The target was a Corynebacterium protein of the Asp23 family (cell envelope-related function), possibly a single domain of it.

Target sequence: MAAFSVTQDAAEAIRDVALSVDGVAGVSGGRMGQAFLRVSGAMIEGIQLIDDTVPHLALHLTYDLSSRRQIPAIVTDVRSAVLALPAFAELALGSNADSDSGAGSDSGSSAGSEPRIDVVFDDAA

Starting minibinder sequence: SELEEDLRVAADIYRSIVETGEYERYAYLLKHVFRDILRKNPSPEKSREARELLLSYMKEIGPKDAEKMYRYLLQ

Predicted starting complex, target first:
Amino acid sequence: MAAFSVTQDAAEAIRDVALSVDGVAGVSGGRMGQAFLRVSGAMIEGIQLIDDTVPHLALHLTYDLSSRRQIPAIVTDVRSAVLALPAFAELALGSNADSDSGAGSDSGSSAGSEPRIDVVFDDAA
Amino acid sequence: SELEEDLRVAADIYRSIVETGEYERYAYLLKHVFRDILRKNPSPEKSREARELLLSYMKEIGPKDAEKMYRYLLQ
């Protein structure tokens, strides 16, 4: 089974689309400093690689308190935006990445596996 | 009031803990949010109001763990 690697362009696209969502104040390096992804001689803050064979990523974000948005709504919007990225879809190796998020009722997937993205808020501003 | 609106945000985060059981996912965020609310309301009267209201909201939402979570938030 081939391990995947995340390109710098894909990592930056994921980070940037998350930052565009209302309620997101920024990225976070993670509570334990684990949310850094090494790409081609650089470090991208905010992305944690959990499993490079699925693949499975966690995106660590800073909550915008002044937005007063509910966290689950922001998580849904960020997940939807990331899953819509062509760069993220191209990571697919045929996994069912959405099965644990409420029954795969999210659109578009065939029966194959898809890459997974978790969204975590572990700071506030 | 602005204080009550901010405390409802904090209470909604606690609701997420109760509904999902994901203490580790949300507890740290809730602590940061509440800290920021207290910093915005430093007078003894407002600080007391903030603490009392949040605990009251948390008891309505999930009474079993409310006191334990509240003590964590004050650390």

All structures and binding outcomes were predicted by computation, and none was measured.

## Round 1: I13→M

Swapping in I13→M gave a weaker predicted binder than the starting design, which remained the template. In binder helix 1, I13 had only grazed target I71. The methionine variant could not be placed reliably on the target, so the contacts did not explain the loss.

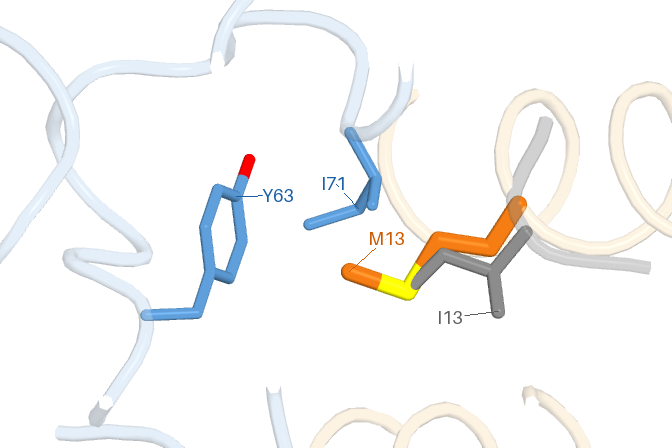
Binder mutation I13→M, with the old side chain in gray, the new one in orange and target Y63 and I71 in blue. Dashes in these pictures mark polar contacts in a single prediction; the text goes by what most predictions agree on, which may be fewer bonds.

## Round 2: K40→Y

Due to K40→Y, the modelled interaction was severely undermined, and the mutation was dropped. K40, in binder helix 2, had held its positive charge close to that of target R68. A neutral residue might have relieved this repulsion, but tyrosine yielded no dependable binding geometry, and the cause remained unclear.

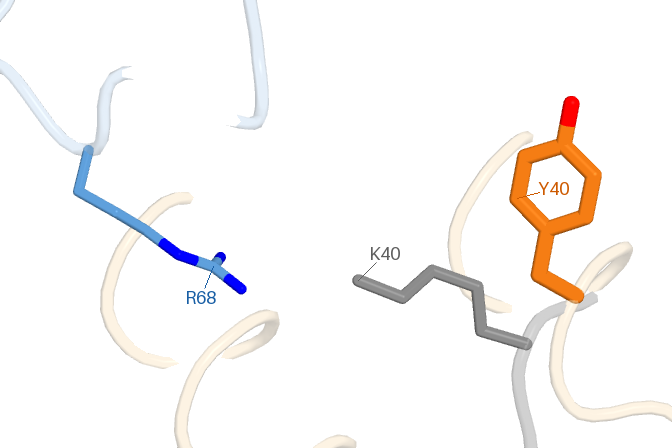
Binder mutation K40→Y beside target R68.

## Round 3: I13→V

With I13→V, the design ranked below the template in predicted binding, and I13 was retained. Valine kept the branching of isoleucine but was a carbon shorter, and the variant's position on the target was uncertain. Since both replacements fared worse despite the marginal contact with target I71, the exact shape of isoleucine may have mattered, perhaps to the binder's own packing.

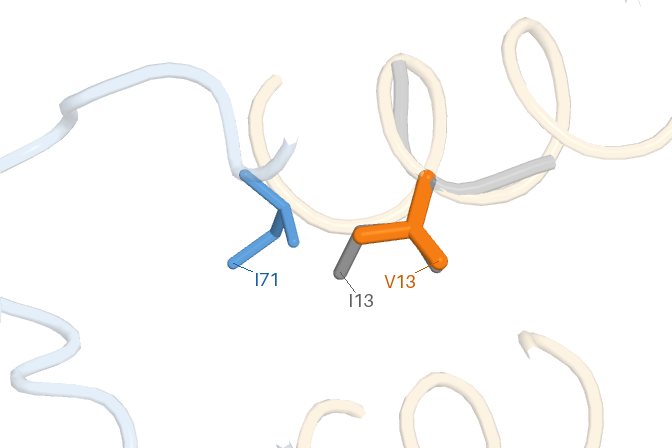
Binder mutation I13→V with target I71.

## Round 4: V9→F

Introducing V9→F left a much weaker predicted binder, so the template stood. V9, in binder helix 1, had nestled against target Y63, L65 and R68, whereas the phenylalanine variant gave no trustworthy complex. This largely nonpolar patch probably had room for a small branched side chain but not for an aromatic ring.

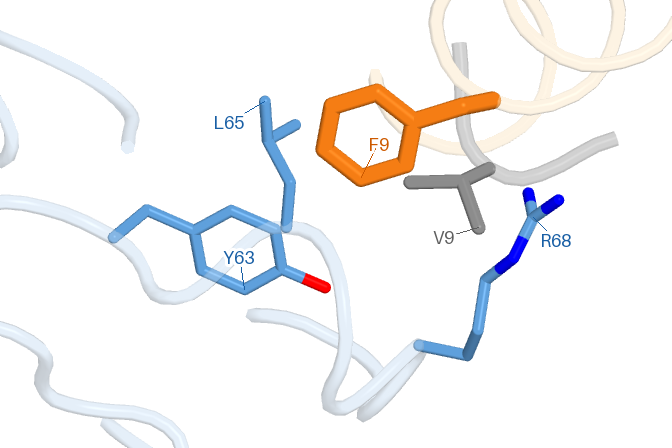
Binder mutation V9→F with target Y63, L65 and R68.

## Round 5: R25→Y

Owing to R25→Y, the computed interaction was weakened, and arginine was kept. From binder helix 2, R25 had formed a hydrogen bond to the backbone of target V119. No reliable arrangement emerged with tyrosine, so the loss of that bond could not be distinguished from a poor fit of the rigid ring.

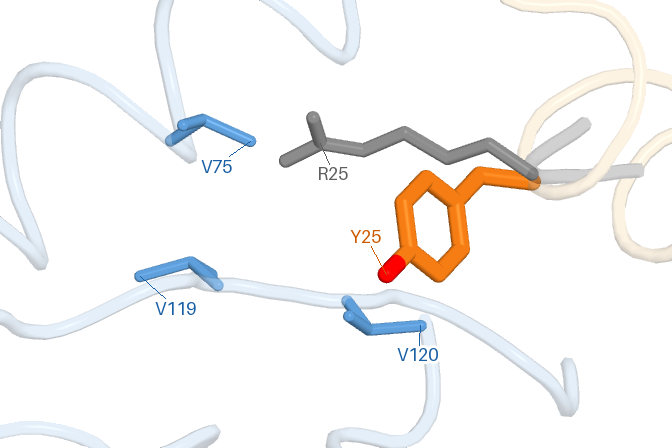
Binder mutation R25→Y near target V75, V119 and V120.

## Round 6: H32→R

With H32→R, the design ranked above the template in predicted binding and replaced it. H32, in binder helix 2, had made only glancing contact with target D123 and A124, whereas R32 formed a salt bridge with D123. Being longer than histidine and more consistently positive, arginine was presumably better able to reach and pair with this acidic side chain.

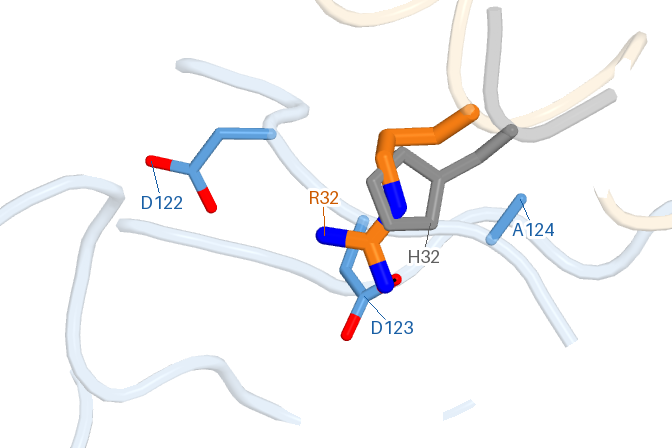
Binder mutation H32→R with target D122, D123 and A124.

## Round 7: E5→A

Swapping in E5→A produced a much stronger predicted binder, which became the template. E5, in binder helix 1, had both rested against target R68 and formed a salt bridge with it; A5 kept only the packing.

The contacts alone did not explain a large gain that came with the loss of a salt bridge. Alanine's strong preference for helices may have contributed, as may the removal of a negative charge next to binder D6, which had paired with R68 in the starting design.

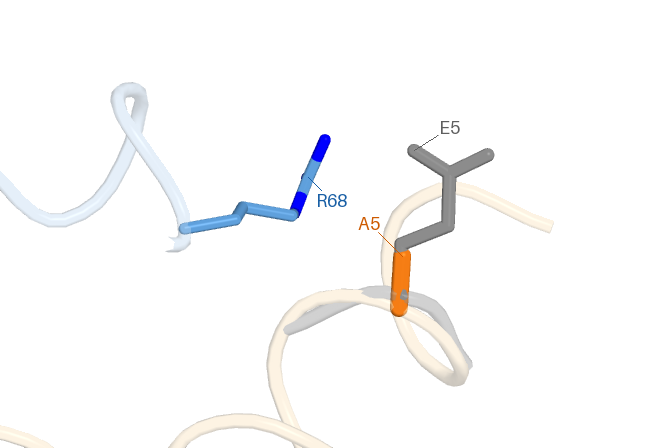
Binder mutation E5→A beside target R68.

## Round 8: R32→P

Due to R32→P, the predicted interaction was greatly undermined, and R32 stayed in the template. Proline still lay against target D123 but could not form the salt bridge. It also lacks the backbone amide hydrogen needed within a helix, so distortion of binder helix 2 may have compounded the loss of a polar contact.

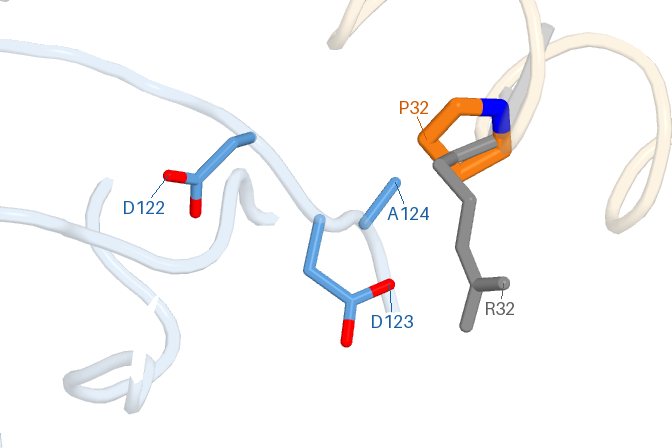
Binder mutation R32→P with target D122, D123 and A124.

## Round 9: Y28→L

With Y28→L, the design fell far below the template in predicted binding and was set aside. Y28, in binder helix 2, had leaned on target loop residues R31 and D122, whereas leucine reached only R31. Elsewhere, binder R25 lost its hydrogen bond to the target V119 backbone, and binder L29 lost its packing against target F121. Contact with D122 may therefore have helped to seat this stretch of the helix.

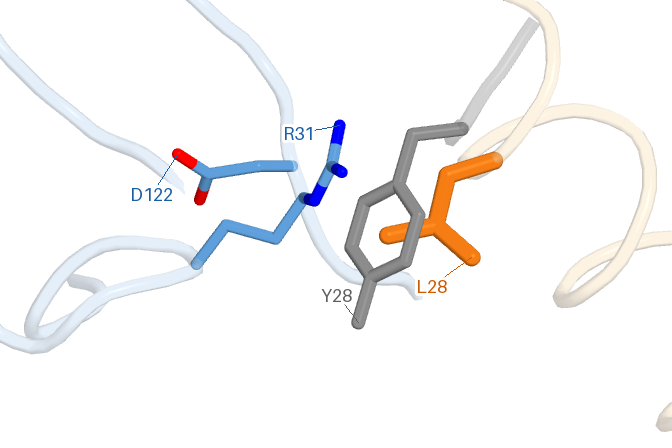
Binder mutation Y28→L with target R31 and D122.

## Round 10: D36→V

Introducing D36→V gave a stronger predicted binder, and the mutation was carried forward. D36, in binder helix 2, had scarcely reached target L65 and A125. Valine packed against both and against A124, while binder V33 also gained contact with target A124. These nonpolar side chains probably suited a compact hydrophobic partner better than a carboxylate, which is costly to remove from water.

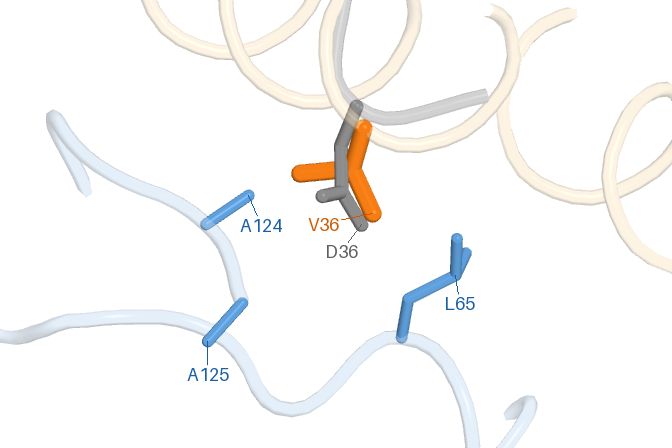
Binder mutation D36→V with target L65, A124 and A125.

## Round 11: Y28→N

After Y28→N, the modelled interaction was essentially undisturbed, and the template kept Y28. Asparagine preserved the packing against target R31 and replaced the packing against D122 with a hydrogen bond to its backbone. The contrast with leucine, although tested on an earlier template, suggested that engaging D122 mattered more than having an aromatic ring.

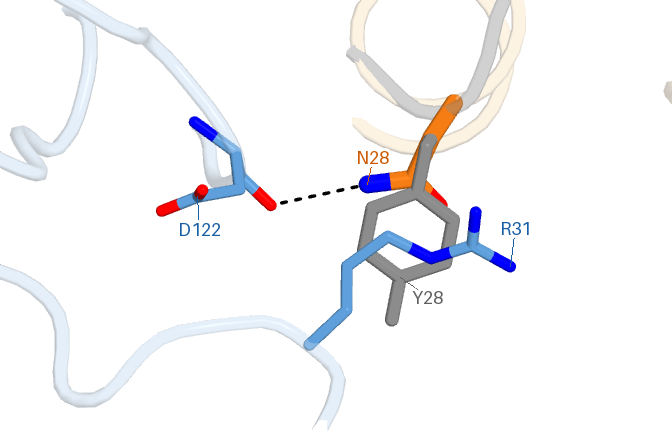
Binder mutation Y28→N with target R31 and D122.

## Round 12: R32→N

With R32→N, the design ranked alongside the template in predicted binding and was not adopted. Asparagine gave up the salt bridge with target D123 but still packed against that residue, and it added a hydrogen bond to the target D122 backbone. A polar bond to this segment, made by arginine and asparagine but not by histidine or proline, thus appeared to count for more than charge itself.

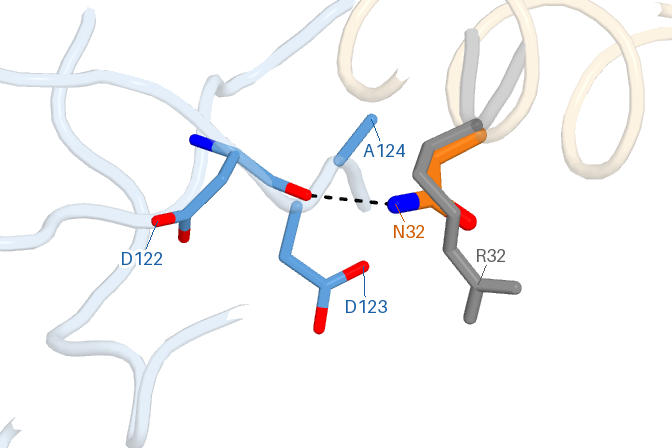
Binder mutation R32→N with target D122, D123 and A124.

## Round 13: D12→L

Swapping in D12→L left a design expected to bind much like the template, which was unchanged. D12, in binder helix 1, had hydrogen-bonded to target Q70 in the starting design but only brushed it in the current template. Leucine settled against Q70, and binder Y26 picked up contact with target I71. This added packing brought no clear benefit.

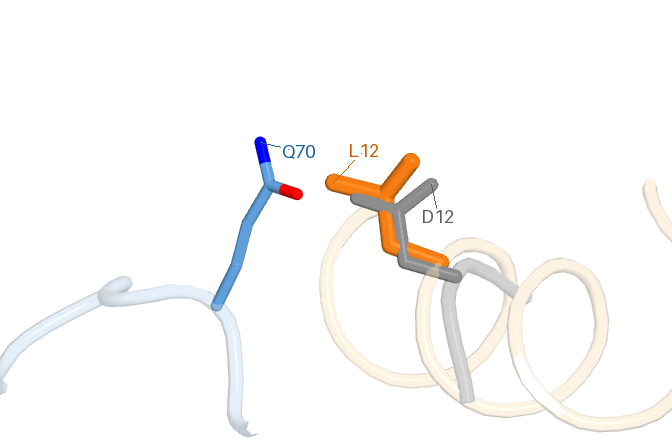
Binder mutation D12→L beside target Q70.

## Round 14: S47→R

Following S47→R, the computed interaction was largely unaffected, and serine was retained. Neither side chain at this position in binder helix 3 made lasting contact with the target, which probably explained the tolerance for added bulk and charge. Binder Y26 again came to rest against target I71, and again no advantage followed.

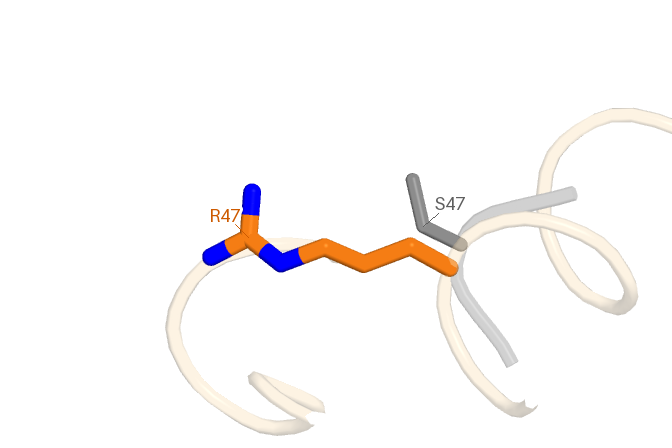
Binder mutation S47→R, with no target residue near enough to be drawn.

## Round 15: R25→I

With R25→I, the design ranked about level with the template in predicted binding, and R25 was kept. In this template, the arginine only skimmed target V75, V119 and F121, without its earlier backbone hydrogen bond. Isoleucine made similarly faint contact with F121. The position seemed to contribute little by this stage, so the penalty for tyrosine may have reflected either its bulk or the earlier template.

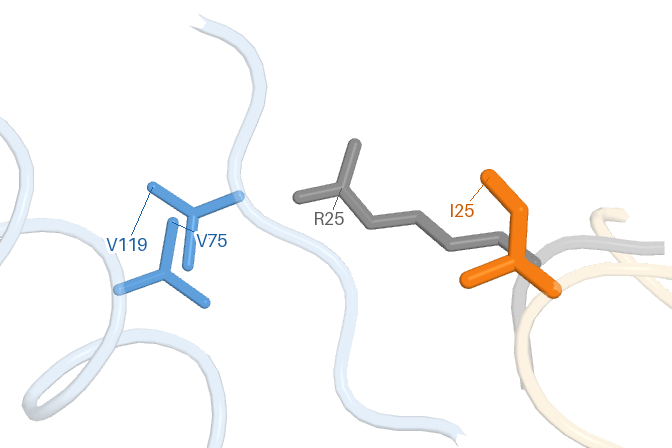
Binder mutation R25→I near target V75 and V119.

## Round 16: V33→I

Introducing V33→I gave a design predicted to bind about as well as the template, which retained valine. Both side chains packed from binder helix 2 against target Y63 and A124. The site apparently accommodated the extra carbon without profiting from it.

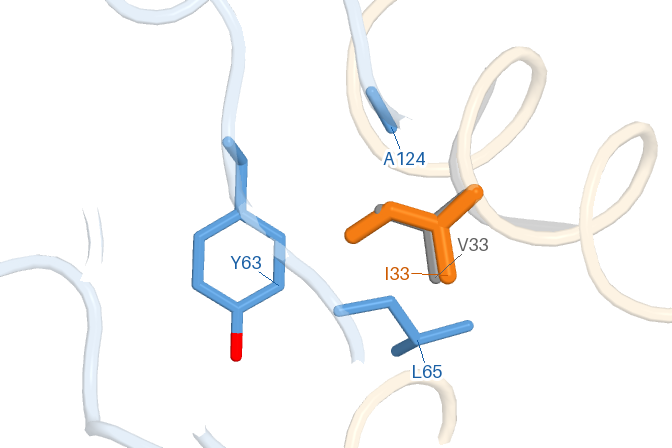
Binder mutation V33→I with target Y63, L65 and A124.

## Final design and target preferences

The best design was the template from round 10, carrying E5→A, H32→R and D36→V. It ranked far above the starting design in predicted binding, and its interface was modelled with confidence.

Final minibinder sequence: SELEADLRVAADIYRSIVETGEYERYAYLLKRVFRVILRKNPSPEKSREARELLLSYMKEIGPKDAEKMYRYLLQ

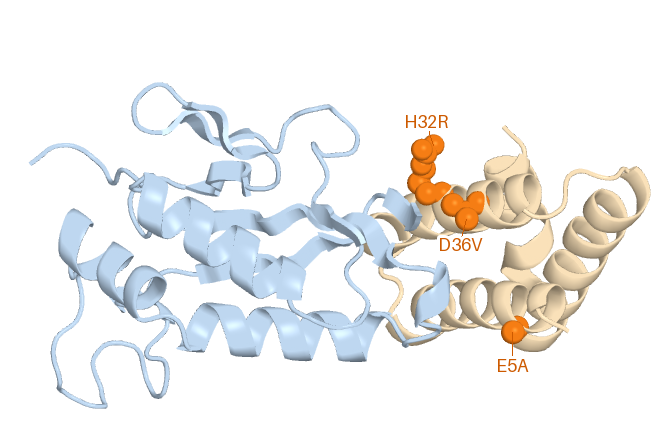
The whole final complex, with the target in pale blue, the binder in pale orange and side chains that differ from the start as orange spheres.

The predictions favored an interface carried by binder helices 1 and 2. On helix 1, they preferred alanine to glutamate at position 5, against target R68. Binder D6, which was never varied, supplied the salt bridge to R68 and packed against target L65. Position 9 was best served by a small hydrophobic side chain facing target Y63, L65 and R68.

On helix 2, the predictions favored side chains that engaged target D122 and D123: tyrosine or asparagine at binder position 28, and arginine or asparagine at 32. Around these lay hydrophobic contacts, with the unvaried binder L29 against target I71 and F121, valine or isoleucine at 33 against target Y63 and A124, and valine at 36 against target L65, A124 and A125. Binder positions 12 and 47 tolerated the mutations tried, and position 25 accepted isoleucine.

The predictions disfavored the aromatic replacements tried at binder positions 9, 25 and 40, even though K40 remained near the like charge of target R68. They also weighed against methionine or valine at 13, leucine at 28, histidine and especially proline at 32, and aspartate facing the nonpolar patch at 36.